Client: The target is a bacterial Clp ATPase C-terminal domain-containing protein.

Target sequence: MELSALTVEDYKRILTQPEHAITKQYAALLKTDNILLQFTDDALTAIAQYAYQANETSENIGARRLHTIMENLLEDISFNAGGDYPLTKVEVDEAYVREHVSKAYKDEDLQRFIL

Starting minibinder: SAEEENRRLVEDMVFHHLRVKVRRMVADGMEEPDRGAALRRADRELRSLVRRLGGVYRQFVKNPAYTRAVMDELKREGTALYDRLMAEARAAAQ

A model of the two together, with the target as the first chain:
Amino acid sequence: MELSALTVEDYKRILTQPEHAITKQYAALLKTDNILLQFTDDALTAIAQYAYQANETSENIGARRLHTIMENLLEDISFNAGGDYPLTKVEVDEAYVREHVSKAYKDEDLQRFIL
Amino acid sequence: SAEEENRRLVEDMVFHHLRVKVRRMVADGMEEPDRGAALRRADRELRSLVRRLGGVYRQFVKNPAYTRAVMDELKREGTALYDRLMAEARAAAQ
Repeated sequence: MELSALTVEDYKRILTQPEHAITKQYAALLKTDNILLQFTDDALTAIAQYAYQANETSENIGARRLHTIMENLLEDISFNAGGDYPLTKVEVDEAYVREHVSKAYKDEDLQRFIL
Repeated sequence: SAEEENRRLVEDMVFHHLRVKVRRMVADGMEEPDRGAALRRADRELRSLVRRLGGVYRQFVKNPAYTRAVMDELKREGTALYDRLMAEARAAAQ
């Protein structure tokens, strides 16, 4: 028996295509701090690749994984956001993703907490 | 249900965003052992605060003006929480 693991393309679809997709939700949130959040396609691919490493088979569990990754990814932006500044564009590219997401390196305990 | 799961994800997103801001204020303004206790309390109170806004997730992407108004209120309440935590820490240290 095997449920198929979500693919990188499945994660990219979950990230962007639903009406309430996670990227749209974070964009709406950060706009309230005068941040215009944008992702390049290679950033979305990198985020999806990190999520793919968990080998999840359920879209609900996969979506929660993407939210956890997004929270970690955007923590510095949230930390530095605020004040009555003019609208500021922040673009997340592949390099940003790889720098700010905890690597999926093999610490068994750490993997348990990332779910 | 799918709607209930989406609501929880949005609430978690808002909670985490506010938590990062409150944690910054706590980290800048407090020292151990007060910092750890304040962070644990902040987590509990922020969760309660976010849950009281139960309709937010339905409007979050669709109604930017409403979302901004709600988030502005939540940010004010987060600052007030920090101010209370600082006052309590100062009182305990006397």

Consultant: Nothing here is measured; every structure and every effect on binding is a computed prediction.

Client: The first trial is H17F+V20P, in the binder's helix 1. H17 touches target L29 and hydrogen-bonds to D33 and S78, while V20 rests against target E75, S78 and F79. Should this count as a gain-of-binding variant?

Consultant: No, it is predicted to lose heavily, and no reliable bound arrangement emerges. Phenylalanine cannot make histidine's hydrogen bonds and proline disrupts helices, so either substitution could be responsible.

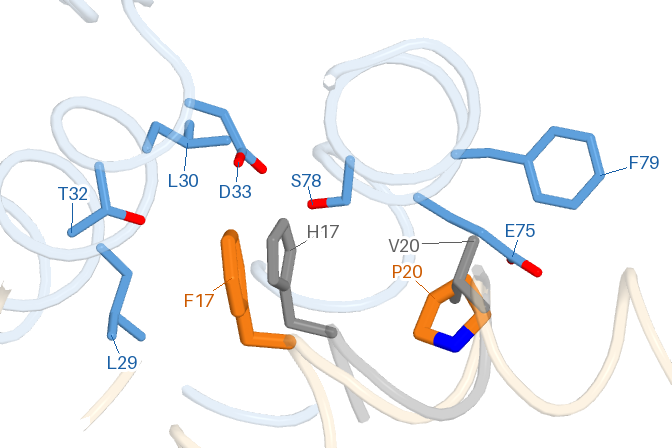
H17F+V20P beside target L29, L30, T32, D33, E75, S78 and F79, with old side chains gray, new ones orange and target residues blue. Only one of the repeated predictions is pictured each time, with dashes for its possible hydrogen bonds; the description keeps to bonds found in a majority of the models.

Client: A27, also in helix 1, has no lasting contact with the target. Does A27E make the binder less sticky?

Consultant: No, it is modelled as stickier and becomes the incumbent. E27 makes no lasting contact either. Binder R68 gains a hydrogen bond to target N34, but that distant change does not clearly explain the improvement.

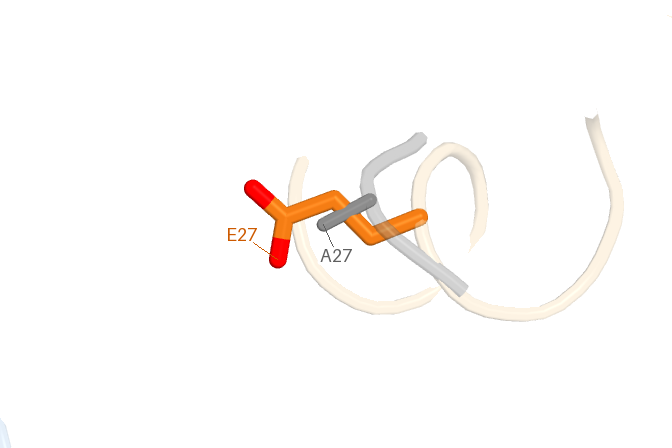
A27E, with no target residue near enough to draw.

Client: R58, in helix 3, only grazes target H20. How does R58K alter the interaction?

Consultant: It leaves the predicted interaction about the same, so R58 stays. Lysine keeps both the positive charge and the glancing contact. New hydrogen bonds from binder N6 to target Q25 and binder H16 to target E71 bring no evident benefit.

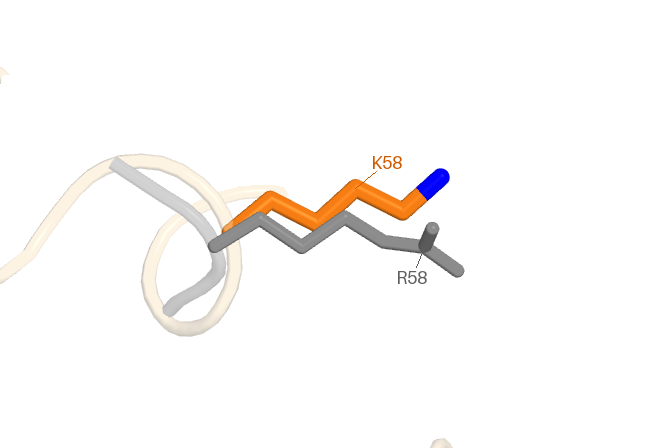
R58K, with no target residue within drawing range.

Client: Binder V20 sits against target E75, S78 and F79. Is V20A bad news for binding?

Consultant: No, good news: predicted binding rises, and V20A joins the incumbent. Alanine still touches S78 and F79, and binder R23 and E27 now reach F79 too. The smaller side chain probably lets helix 1 settle closer to the target.

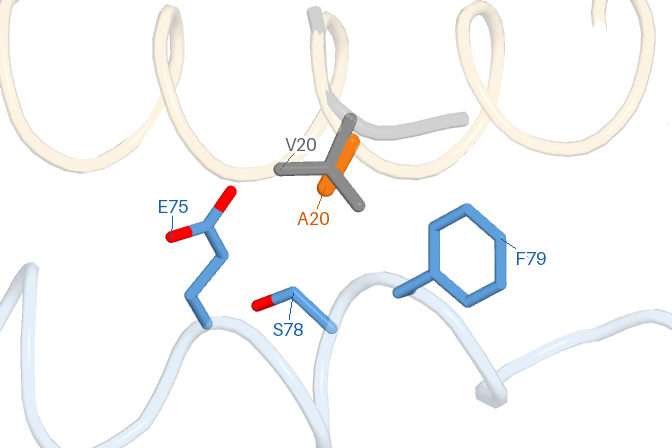
V20A with target E75, S78 and F79.

Client: K75, in helix 4, hydrogen-bonds to target T32, including its backbone, and forms a salt bridge with D33. Is K75H harmful or helpful?

Consultant: Apparently neither, in the predictions, so the incumbent stands. H75 holds no lasting contact, and binder R68 loses its bond to target N34. Lysine's polar links seem dispensable, perhaps because water competes well for such groups.

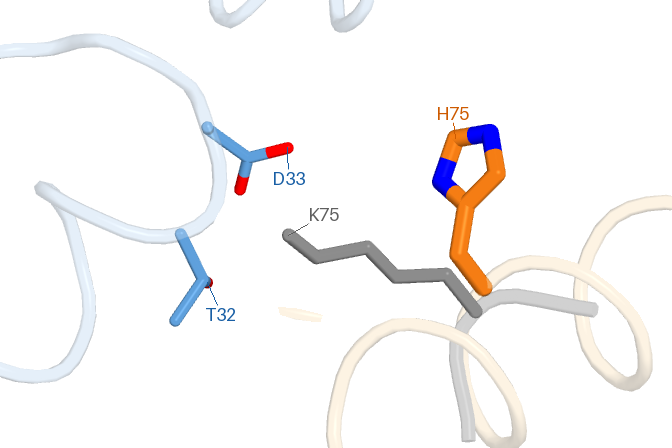
K75H with target T32 and D33.

Client: M71, also in helix 4, lies against target L29 and T32. Is M71N a gain-of-binding variant?

Consultant: No, the predicted loss is large, and M71 stays. Asparagine keeps T32 but loses L29, and binder R68 gives up hydrogen bonds to target K31 and N34. A short polar side chain likely cannot cover the leucine as the long, nonpolar methionine does.

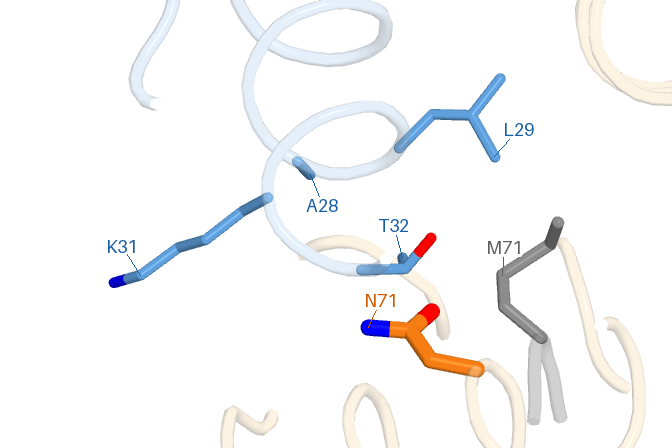
M71N with target A28, L29, K31 and T32.

Client: V10, in helix 1, just brushes target Q25. With V10T, does the binder become less sticky?

Consultant: Yes, far less sticky in the model, so V10 is kept. Threonine hydrogen-bonds to Q25, but the binder shifts, losing its E5 salt bridge to target R64 and its F60 contact with target A28. The valine may support the binder's own packing, which a hydroxyl could unsettle.

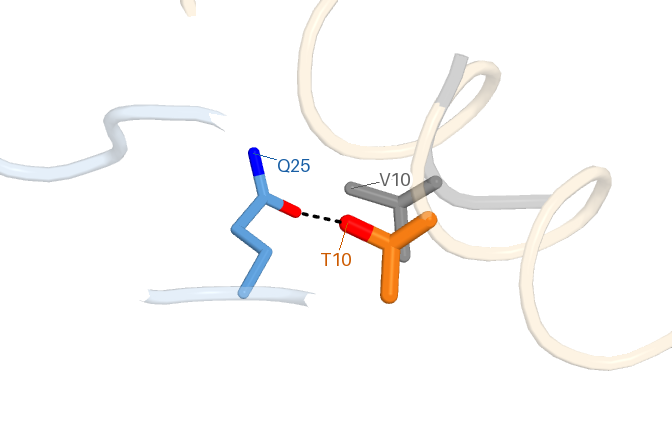
V10T with target Q25.

Client: Next is H16V+K75H. H16, in helix 1, touches target E71, and binder K75 has its polar links to target T32 and D33. How does the pair alter the interaction?

Consultant: The predicted interaction is enhanced, and both substitutions enter the incumbent. V16 touches target E71, L74 and E75, while H75 rests on T32 and D33. Binder L9 moves from target H67 to I22 and Q25, and binder E5 loses its salt bridge.

Since K75H alone was neutral, H16V probably drives the gain, though the two may cooperate. Valine should suit the leucine and the carbon stems of the glutamates.

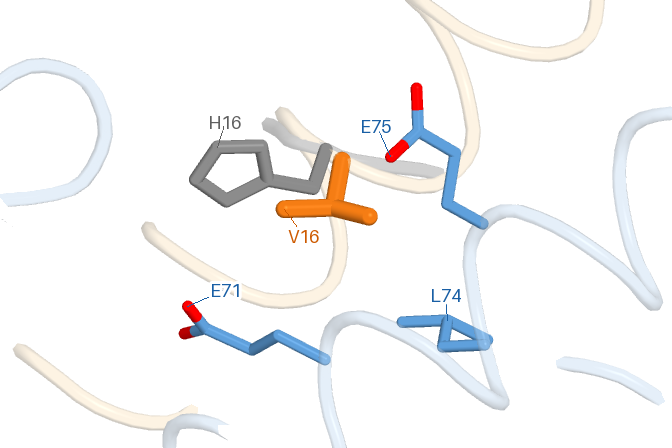
H16V with target E71, L74 and E75.

Client: Now L9I+K21S, both in helix 1. L9 touches target I22 and Q25. K21 forms a salt bridge with target D33 and hydrogen-bonds to the backbone of S78 and A81. Is this bad news for binding?

Consultant: Yes, predicted binding suffers badly, and neither is kept. I9 touches target H67 instead, S21 has no lasting contact, and binder M13 comes away from target L29. Serine lacks lysine's reach and charge, while isoleucine's branching may fit poorly, so the blame cannot be divided.

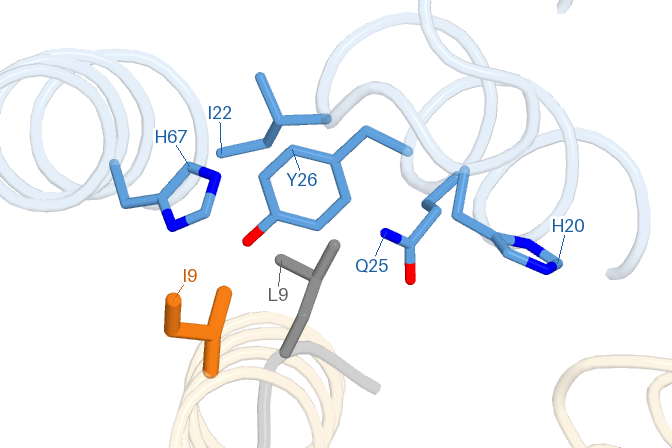
L9I with target H20, I22, Q25, Y26 and H67.

Client: Consider R19M+R24F, in the same helix. R19 grazes target E75, while R24 lies against target F79 and hydrogen-bonds to its backbone. Harmful or helpful?

Consultant: Very harmful, according to the prediction, so the incumbent stands. The binder sits differently, and neither new residue holds a contact. Removing positive charge beside an acidic surface may matter, as may losing the backbone bond, but the substitutions are not separated here.

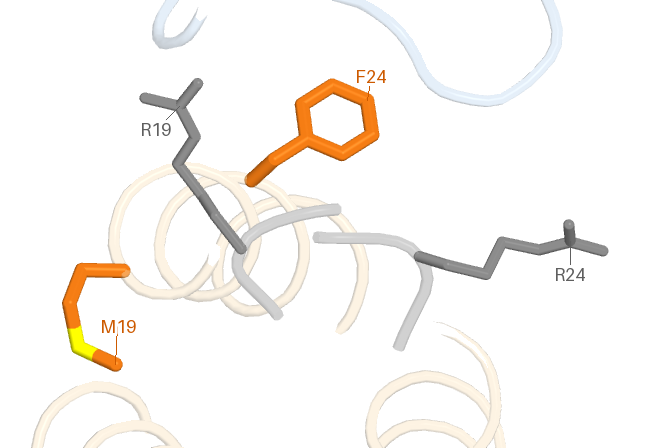
R19M+R24F, with the old binder laid onto the new pose and no target residue near enough to draw.

Client: N6, early in helix 1, touches target H20 and hydrogen-bonds to Q25. Should N6R be considered a gain-of-binding variant?

Consultant: No, predicted binding is about neutral, and N6 remains. Arginine keeps H20 but drops the bond to Q25, and binder L9 also leaves Q25. That hydrogen bond seems to contribute little.

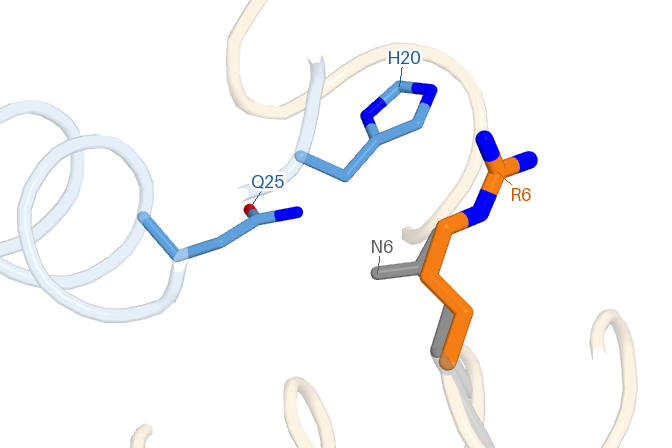
N6R with target H20 and Q25.

Client: Binder E27 now touches target F79. Does E27V make the binder less sticky?

Consultant: Yes, it is expected to be less sticky, so E27 stays. Valine still touches F79, and although binder K21 loses some contact with target S78, the contacts give no clear explanation. Glutamate outdoes both alanine and valine here, perhaps by pairing with the binder's nearby arginines to steady the helix.

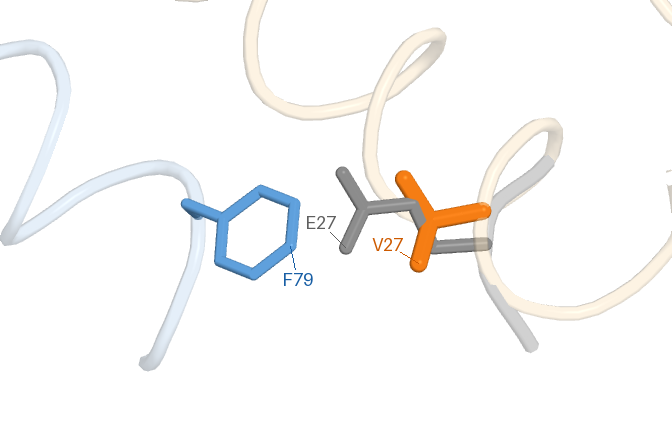
E27V with target F79.

Client: Take E27V+H75Y, where binder E27 touches target F79 and binder H75 rests on target T32 and D33. How does that alter the interaction?

Consultant: The modelled interaction is diminished, and the incumbent is unchanged. V27 keeps F79, and Y75 keeps histidine's contacts while adding a hydrogen bond to T32. Binder K21 loses its bond to the target's S78 backbone. E27V alone was already unfavorable, so tyrosine offers no rescue but is not shown to be harmful itself.

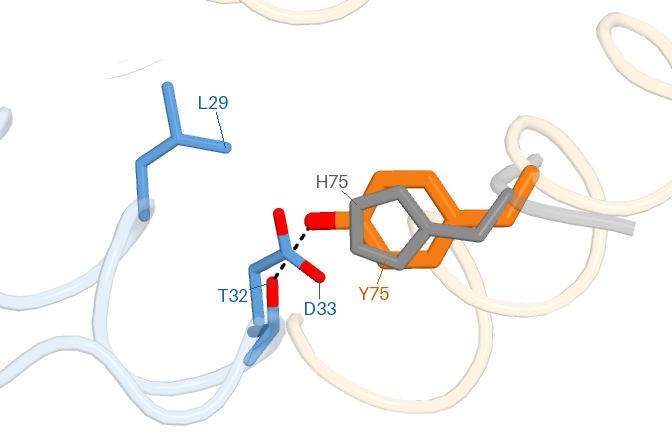
H75Y with target L29, T32 and D33.

Client: In E31P+A37R, binder E31 lies in a loop and A37 in helix 2, neither in lasting contact with the target. Bad news for binding?

Consultant: No, the prediction is neutral news, and neither is carried forward. The new residues also stay clear of the target, and a loop usually accommodates proline more easily than the middle of a helix does.

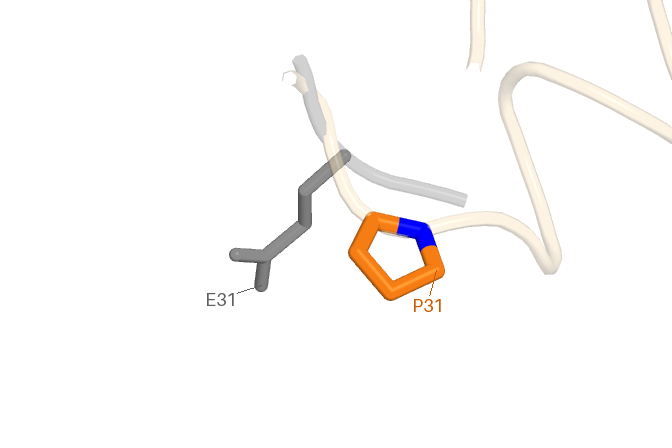
E31P, with no target residue close enough to show.

Client: Binder R24 lies against target F79 and bonds to its backbone. Is R24E harmful or helpful?

Consultant: It is predicted to be very harmful, leaving no credible bound arrangement, so R24 stays. Glutamate cannot donate a hydrogen bond to a backbone carbonyl, and it brings negative charge toward an acidic target. Phenylalanine cannot donate one either, which may partly explain the R19M+R24F result.

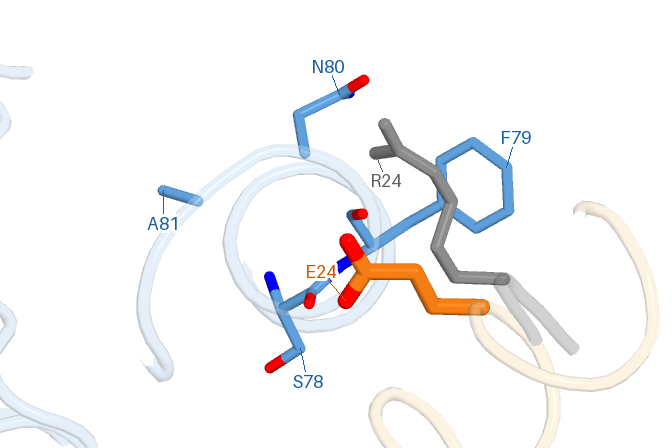
R24E, with the variant laid onto the earlier design's pose beside target S78, F79, N80 and A81.

Client: Binder M71 covers target L29 and T32. Is M71S a gain-of-binding variant?

Consultant: No, it loses a great deal of predicted binding and is dropped. Serine touches T32 and hydrogen-bonds to its backbone, but misses L29, just as asparagine did. Together they suggest that a polar bond cannot replace nonpolar cover over that leucine.

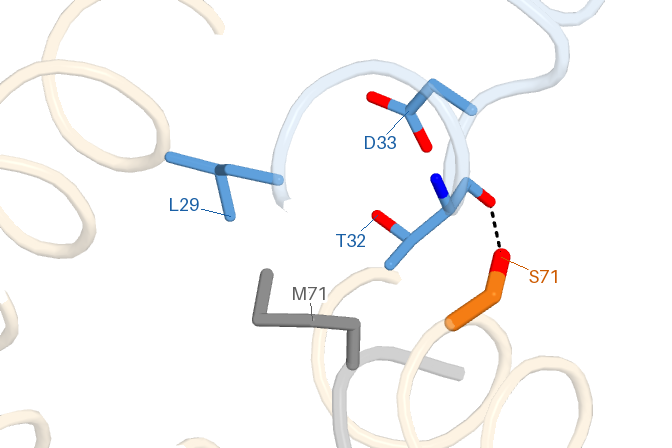
M71S with target L29, T32 and D33.

Client: Binder A20 touches target E75, S78 and F79 in the incumbent. With A20Y, does the binder become less sticky?

Consultant: Yes, much less sticky in the model, so alanine stays. Tyrosine touches S78 and F79 and bonds to the F79 backbone, but loses E75. Binder H17 and K21 also lose links to S78. The ring probably props the helices apart, consistent with alanine outdoing valine.

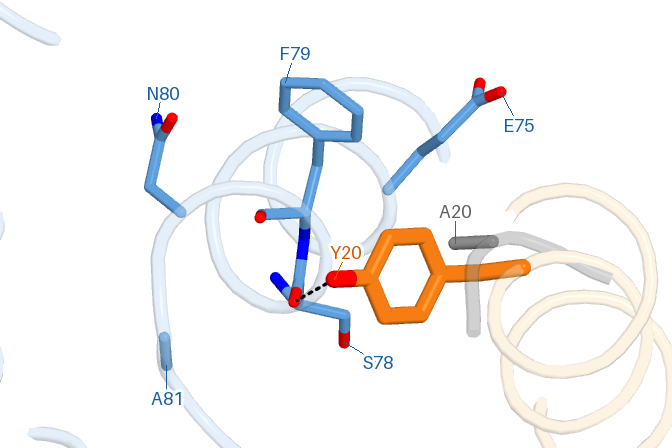
A20Y with target E75, S78, F79, N80 and A81.

Client: Which design is best overall?

Consultant: The incumbent carrying H16V+V20A+A27E+K75H. It is predicted to bind far better than the start, with a confidently modelled interface.

Final sequence: SAEEENRRLVEDMVFVHLRAKVRRMVEDGMEEPDRGAALRRADRELRSLVRRLGGVYRQFVKNPAYTRAVMDELHREGTALYDRLMAEARAAAQ

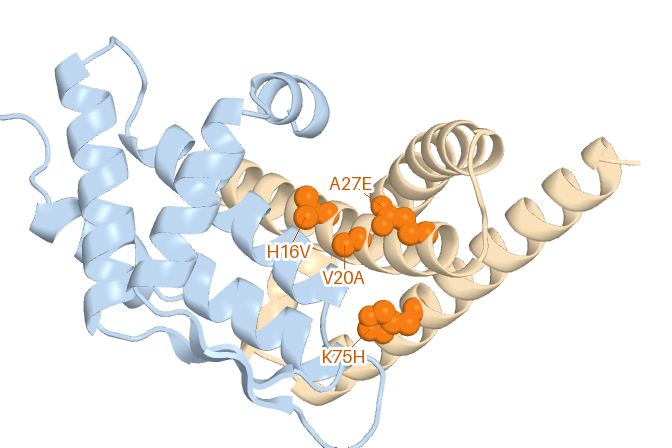
The final complex, with the target pale blue, the binder pale orange and side chains that differ from the start as orange spheres.

Client: What does this target want from a binder?

Consultant: The predictions favor a closely seated helix 1, with valine at binder position 16 against target L74 and a small residue at 20 beside target S78 and F79. They favor a long nonpolar side chain at binder position 71, which covers target L29 along with binder M13 and F60, though those two were never varied.

Around this core, they favor arginine at binder position 24 to reach the target's F79 backbone, and glutamate at 27 and valine at 10 for less certain reasons. Binder L9, H17, R19 and K21 look worth keeping, but were changed only in pairs. Positions 6, 31, 37, 58 and 75 appear more tolerant.

The predictions argue against bulk at binder position 20, negative charge at 24 and short polar residues at 71. They also warn against trading fit for a hydrogen bond: V10T, M71S and A20Y each add one, yet all are computed to bind far worse.